Fitting an antibody to a Methylobacterium DUF6894 protein

An arginine stands on one of the target's helices, offering a positive charge at its tip and a greasy stalk to pack against. It belongs to a mixed polar and hydrophobic site on a DUF6894 domain-containing protein from Methylobacterium, and the binder is an antibody Fv.

Target sequence: MSRYFFDVDDDGVVQDDQGVELINLHLARNYAVRVAQDCASRHLSEGRNRSVAVSVRDPAGRRILKISLTCVIEDGASAHPLPR

Starting antibody: VH: QVQLVQSGAEVKKPGASVKVSCRASGYTSTNYLISWVRQAPGQGLEWMGWIDPLDGYTDYSQKLQGRVTMTTDTSTNTVYMELRTLQSDDTAVYYCARHYLFYPINSKSGEKMVWGQGTTVTVSS VL: DVVMTQSPLSLPVTLGQPASISCRSSQSLDDTVSLNGFNWFQQGPGQSPRRLIYKLSNRDSGVPDRFSGSGSGTDFTLKISRVEAEDVGVYYCMQAAHDRMTFGGGTKVEIK

Predicted structure:
Amino acid sequence: MSRYFFDVDDDGVVQDDQGVELINLHLARNYAVRVAQDCASRHLSEGRNRSVAVSVRDPAGRRILKISLTCVIEDGASAHPLPR
Amino acid sequence: QVQLVQSGAEVKKPGASVKVSCRASGYTSTNYLISWVRQAPGQGLEWMGWIDPLDGYTDYSQKLQGRVTMTTDTSTNTVYMELRTLQSDDTAVYYCARHYLFYPINSKSGEKMVWGQGTTVTVSS
Amino acid sequence: DVVMTQSPLSLPVTLGQPASISCRSSQSLDDTVSLNGFNWFQQGPGQSPRRLIYKLSNRDSGVPDRFSGSGSGTDFTLKISRVEAEDVGVYYCMQAAHDRMTFGGGTKVEIK
């Protein structure tokens, strides 16, 4: 069991000062994915190109992983692969 | 509205296995966890474990570790709980329940929890 | 594991009167993470359990305001301000802060 901190970058960064105690990093990753999905879901309904990032920090304050979701709306006439 | 529908009652002999299904209807997201909780006749609730439908990751109660397996089939929105090497004290009603494992930090709403109707498993010699 | 001990085991009440159910944890639940994992459940006769209270004191959707939860440290309380006939059943406290969910032994509420 460790405490993990989830900083959300969704049109501005909100730093997590409280944290969540989770069994392991695998659940921390899945928790971060869910946070990112929820934020991205709001952006899709607004019809905008957006990115959401969730950074997971350990108790030492080090970022140990980052989840990024990017929504890109492309016209059918100009679809191109985009770098991630 | 989300409903959890479980498979029907089962009668088993000691040493057999049982596999109970829990199907979500009215909702197809993997935003939640499924816990399994059992209740022996006249007894309280006992947590068995959970499965994360996102990737099939599981955690089991220490008591049941090695005898229980939980799996998911995302194509049918169904999770399964299999309990092996059944004994008479495994006779219980088995419930599935949908919930968030932990409250998301940026969520303004409380987690919503939904229970299945329960599946009676009787183990008798 | 965290052991959750409920009292009383049986609680006969008069319709329209208040009821109070206690739950004690074997480990202190004083930080925000621990308290966010504290819940109360209700199970009516022949029914599946349902959640009443989550995050210590928040009522779940559709739960009447006559139910309230409180507590800190090792001592937690569920109160019903005025018992109604539909409130009969068994009430369980539960903690989910320490990796594995543990339930209290239950308190049976019945009308005198």

All structures and binding effects here are computed, not measured. Numbering runs sequentially along each chain, and each mutant is built from and compared with the incumbent, the best design so far.

1. Problem: What do heavy-chain D55G/F102L/Y103R and light-chain T32A do? Solution: The calculation disfavors them and finds no reliable pose. In the incumbent, heavy-chain Asp55 in CDR-H2 hydrogen-bonds to target His26 and Asn30 and forms a salt bridge with Arg29. Glycine can supply none of that side-chain chemistry, a plausible cost, though the other replacements may contribute.

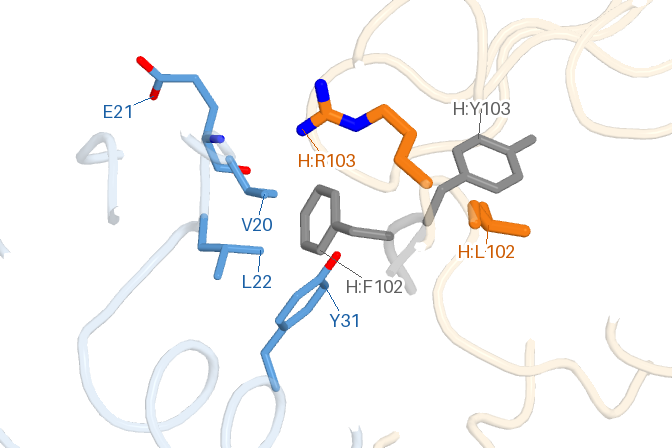
Heavy-chain Y103R/F102L near target Val20, Glu21, Leu22 and Tyr31, with old side chains gray, new ones orange and target residues blue. These views use one predicted model apiece and draw its polar contacts as dashes; the text follows the consensus of the predictions, so the two can differ.

2. Problem: How does heavy-chain Y32R/L33W/L54F/F102W fare? Solution: The modelled interface deteriorates, leaving no dependable structure. Heavy-chain Leu54 originally rests on target Asn30 and Val33, and Phe102 on target Leu22, so larger rings may crowd them. The new arginine also puts a positive charge near target Arg34.

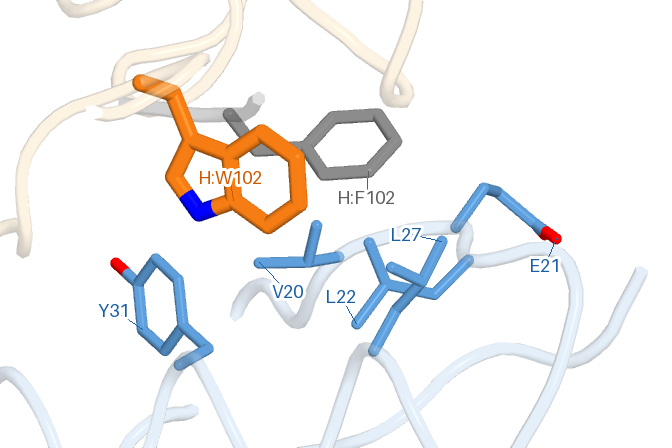
Heavy-chain F102W beside target Val20, Glu21, Leu22, Leu27 and Tyr31.

3. Problem: What follows from heavy-chain D52E with light-chain D99W? Solution: The pair is disfavored, and its placement is uncertain. Heavy-chain Asp52 hydrogen-bonds to target Asn30 and pairs with Arg34; glutamate keeps the charge but may overreach. Light-chain Asp99 lies against target Ile23, where tryptophan could be too bulky.

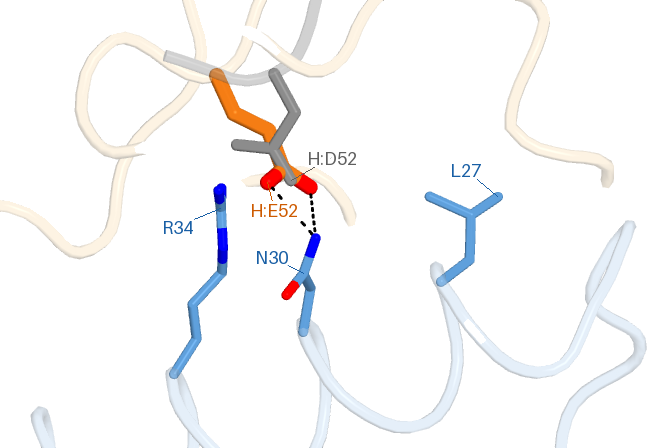
Heavy-chain D52E with target Leu27, Asn30 and Arg34.

4. Problem: What happens with heavy-chain Y57T/F102V? Solution: Predicted binding weakens, with no trustworthy pose. Heavy-chain Tyr57 hydrogen-bonds to target Asn24 while lying against His26 and Leu27. Threonine retains a hydroxyl but probably lacks the reach, and valine offers target Leu22 less surface than phenylalanine.

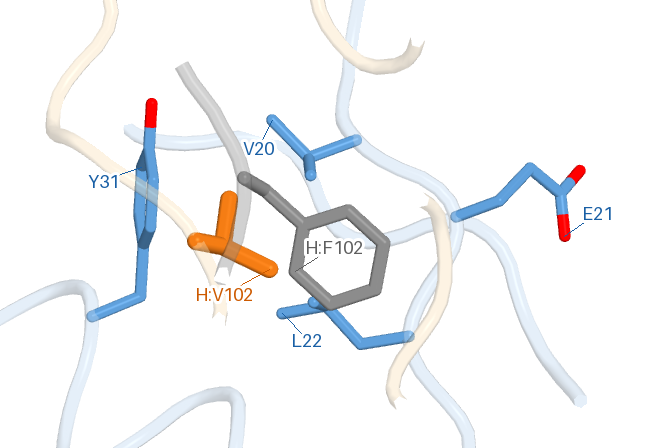
Heavy-chain F102V near target Val20, Glu21, Leu22 and Tyr31.

5. Problem: Where does heavy-chain N31Q/F102H/Y103L/N106V lead? Solution: This mutant falls behind in the calculation and cannot be placed confidently. Heavy-chain Asn31 and Tyr103 only graze the target, and Asn106 has no lasting contact. One suspect is therefore the polar histidine replacing a ring that rests on target Leu22.

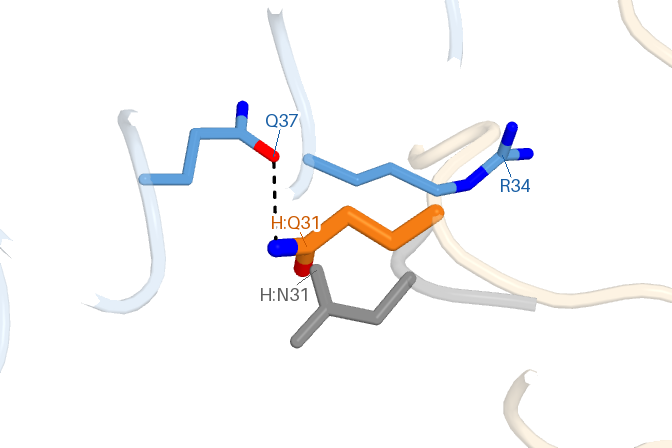
Heavy-chain N31Q beside target Arg34 and Gln37.

6. Problem: What about heavy-chain D52S/Y57S with light-chain T32S/D99N? Solution: The modelled interface worsens and its geometry is unresolved. The heavy-chain serines remove both the charge that meets target Arg34 and the ring that covers His26 and Leu27. Those losses seem likelier causes than the milder light-chain replacements.

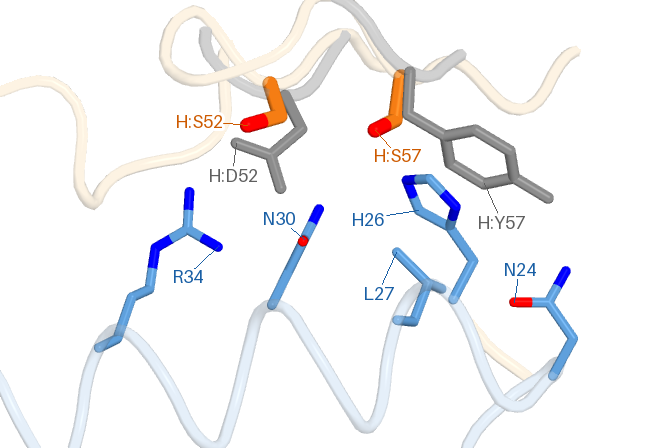
Heavy-chain Y57S/D52S laid onto the incumbent's pose, with target Asn24, His26, Leu27, Asn30 and Arg34.

7. Problem: How do heavy-chain L33V/Y57W/L101S and light-chain D31L compare? Solution: They are disfavored, and no convincing complex emerges. Replacing light-chain Asp31 removes a like charge near target Glu21, which ought to help. However, heavy-chain Leu101 and Tyr57 both pack against target Leu27; serine gives up hydrophobic surface, and tryptophan lacks the tyrosine hydroxyl.

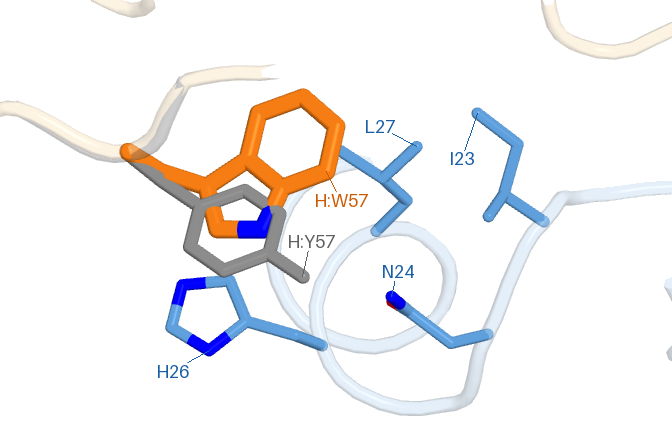
Heavy-chain Y57W laid onto the incumbent's pose, with target Ile23, Asn24, His26 and Leu27.

8. Problem: What is the effect of light-chain T32D/N36H in CDR-L1? Solution: The modelled interface improves, and this mutant becomes the incumbent. Light-chain Asn36 had no stable contact, whereas histidine packs against target Glu21 and hydrogen-bonds to it, as suits a donor facing a carboxylate. Light-chain Thr32 brushed target Gln18; aspartate makes no persistent contact. The pose also shifts: heavy-chain Leu33 and Asp52 reach target Leu27 and heavy-chain Trp50 reaches target Ile23, while light-chain Val33 leaves target Val20. Histidine is the likelier contributor, though neither replacement is tested alone.

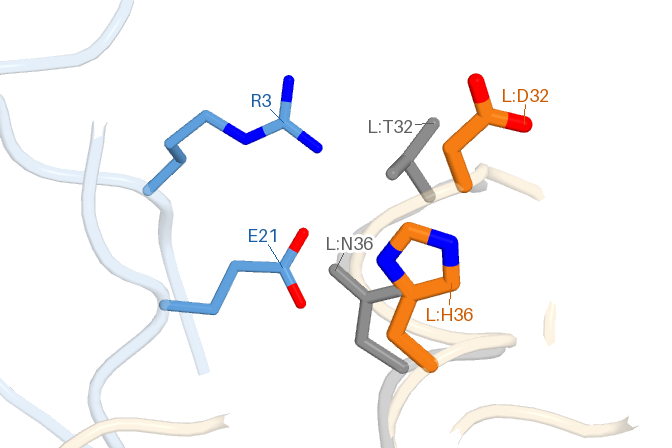
Light-chain N36H/T32D near target Arg3 and Glu21, with the old binder laid onto the new pose.

9. Problem: What does heavy-chain L101F/F102Y do in CDR-H3? Solution: The calculation disfavors it. Position 101 keeps target Leu27 and gains Leu22 and Tyr31, but lets go of Arg34. Position 102 keeps target Tyr31 and loses Val20, while heavy-chain Trp50 loses target Ile23. The lost packing may outweigh the new.

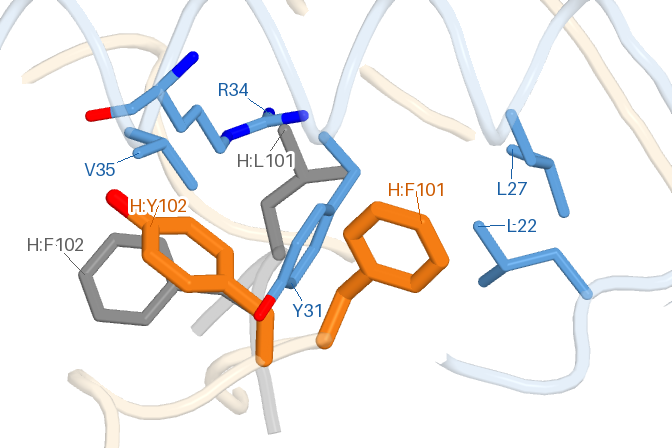
Heavy-chain F102Y/L101F near target Leu22, Leu27, Tyr31, Arg34 and Val35, with the old binder laid onto the new pose.

10. Problem: How do heavy-chain L54Y/Y57R/F102N and light-chain A97I fare? Solution: The modelled interface deteriorates sharply, with no credible pose. Heavy-chain Leu54, which now also touches target Arg34, gains bulk, while the rings at 57 and 102 give way to polar groups poorly suited to packing. Isoleucine might also disturb the backbone hydrogen bond between light-chain Ala97 and target Met1.

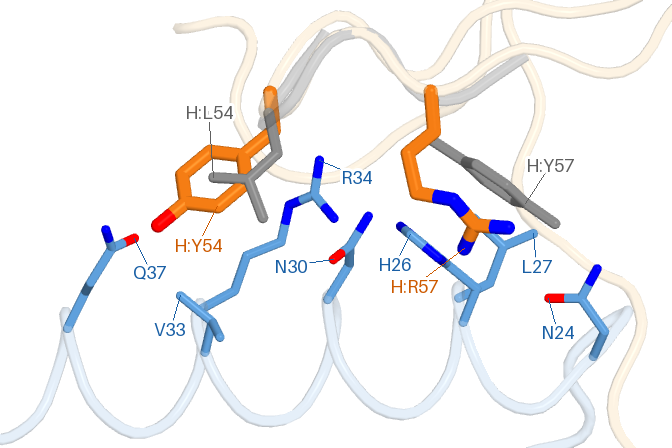
Heavy-chain Y57R/L54Y laid onto the incumbent's pose, with target Asn24, His26, Leu27, Asn30, Val33, Arg34 and Gln37.

11. Problem: What comes of heavy-chain Y32H/L54F/Y57R/I105L? Solution: It is strongly disfavored, and the pose is again uncertain. Heavy-chain Tyr32 only skims target Arg34, and replacing Ile105, which touches target Arg3, is conservative. Suspicion falls on the features shared with the previous mutant: a ring at heavy-chain 54 and arginine at 57, facing an already basic helix.

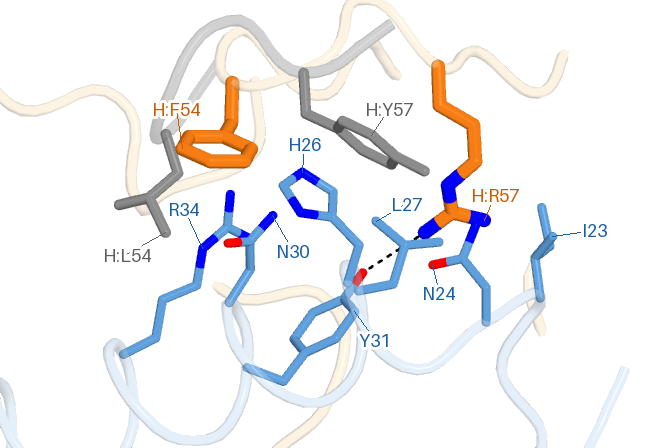
Heavy-chain L54F/Y57R near target Ile23, Asn24, His26, Leu27, Asn30, Tyr31 and Arg34.

12. Problem: What do heavy-chain Y57W/F102Y and light-chain G37E/D99T bring? Solution: Predicted binding drops steeply, without a reliable structure. Tryptophan may not reproduce heavy-chain Tyr57's hydrogen bond to target Asn24. Light-chain Gly37 sits at the edge of target Met1, where a glutamate may lack room. The individual effects cannot be separated.

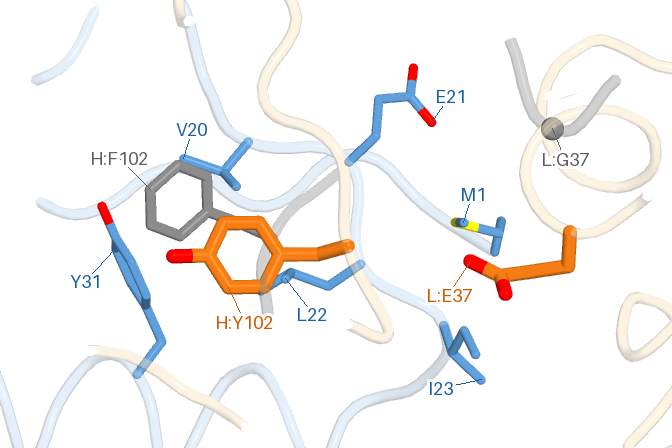
Heavy-chain F102Y and light-chain G37E near target Met1, Val20, Glu21, Leu22, Ile23 and Tyr31.

13. Problem: How about heavy-chain L101F/P104K with light-chain H98N/M101F? Solution: The calculation favors this set, making it the new incumbent. Heavy-chain Phe101 keeps target Leu27 and Arg34 while adding Leu22 and Tyr31. Heavy-chain Lys104 packs against target Val20, presumably through its hydrocarbon stalk, where proline had no lasting contact. Light-chain Phe101 settles against target Ile23, which methionine only brushed, and light-chain Asn98 grazes it too. Heavy-chain Trp50 loses that isoleucine, as in mutant 9, but here the light chain may compensate.

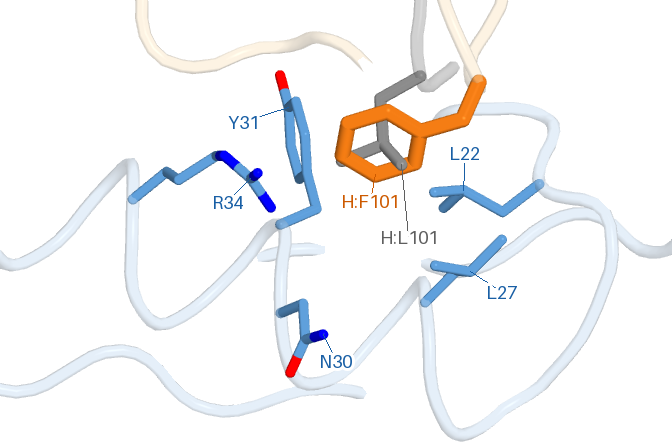
Heavy-chain L101F among target Leu22, Leu27, Asn30, Tyr31 and Arg34.

14. Problem: What results from heavy-chain F102Y/I105V/K112E and light-chain L29F? Solution: The modelled interface improves, and these replacements are carried forward. Heavy-chain Tyr102 covers target Val20, Leu22 and Tyr31 just as phenylalanine did, so tyrosine can fit here despite mutants 9 and 12. Heavy-chain Val105 keeps target Gln18 but gives up Arg3 and Glu21. Heavy-chain 112 and light-chain 29 make no steady contact before or after. Elsewhere, heavy-chain Asn31 gains packing on target Arg34, and light-chain Asp99 hydrogen-bonds to target Asn24. The replaced residues' own contacts do not explain the gain.

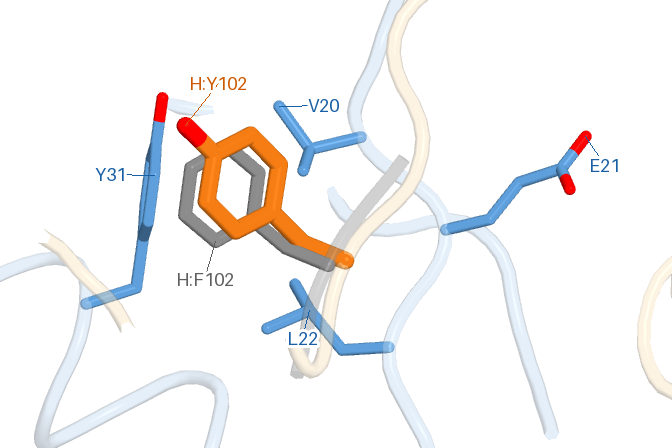
Heavy-chain F102Y beside target Val20, Glu21, Leu22 and Tyr31.

15. Problem: Where do heavy-chain L33G/D52P/Y57I and light-chain G37L leave the design? Solution: They are heavily disfavored, and no pose can be trusted. Heavy-chain Leu33, Asp52 and Tyr57 all pack against target Leu27, so its surroundings change at once. Proline and isoleucine also cannot supply the side-chain bonds to target Asn30, Arg34 and Asn24, a likely further cost.

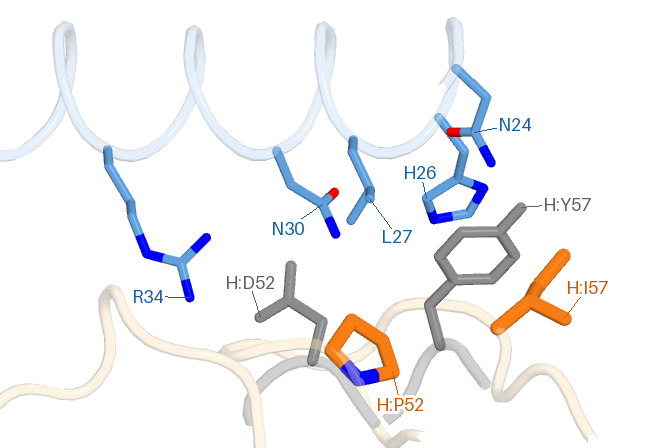
Heavy-chain Y57I/D52P laid onto the incumbent's pose, with target Asn24, His26, Leu27, Asn30 and Arg34.

The best design is mutant 14, which also carries the replacements from mutants 8 and 13. The calculation favors it by a wide margin over the start and models its interface confidently.

Final antibody: VH: QVQLVQSGAEVKKPGASVKVSCRASGYTSTNYLISWVRQAPGQGLEWMGWIDPLDGYTDYSQKLQGRVTMTTDTSTNTVYMELRTLQSDDTAVYYCARHYFYYKVNSKSGEEMVWGQGTTVTVSS VL: DVVMTQSPLSLPVTLGQPASISCRSSQSFDDDVSLHGFNWFQQGPGQSPRRLIYKLSNRDSGVPDRFSGSGSGTDFTLKISRVEAEDVGVYYCMQAANDRFTFGGGTKVEIK

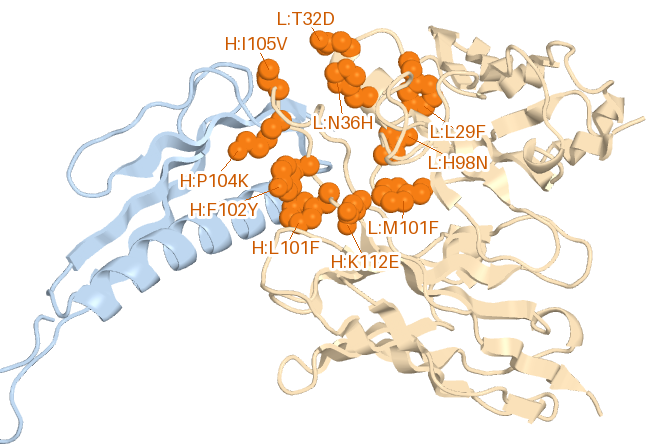
The final complex, with the target pale blue, the binder pale orange and side chains that differ from the start as orange spheres.

What does this target want? On its helix, the predictions favor short acidic side chains at heavy-chain 52 and 55, facing target Arg34 and Arg29 and hydrogen-bonding to Asn30. They favor leucine at heavy-chain 54 and tyrosine at 57, with heavy-chain Leu33 and Trp50 helping to enclose target Leu27.

Over target Val20, Leu22 and Tyr31, the preferred design places six-membered aromatic rings at heavy-chain 101 and 102, although their benefit depends on accompanying replacements. Its light chain offers a hydrogen-bonding histidine at 36 to target Glu21, phenylalanine at 101 to target Ile23, and aspartate at 99 to target Asn24.

The predictions argue against disturbing CDR-H2: every mutant that replaces heavy-chain 52, 54, 55 or 57 is disfavored, as is every one with something other than phenylalanine or tyrosine at 102. Because the replacements always come in groups, these are patterns rather than isolated effects.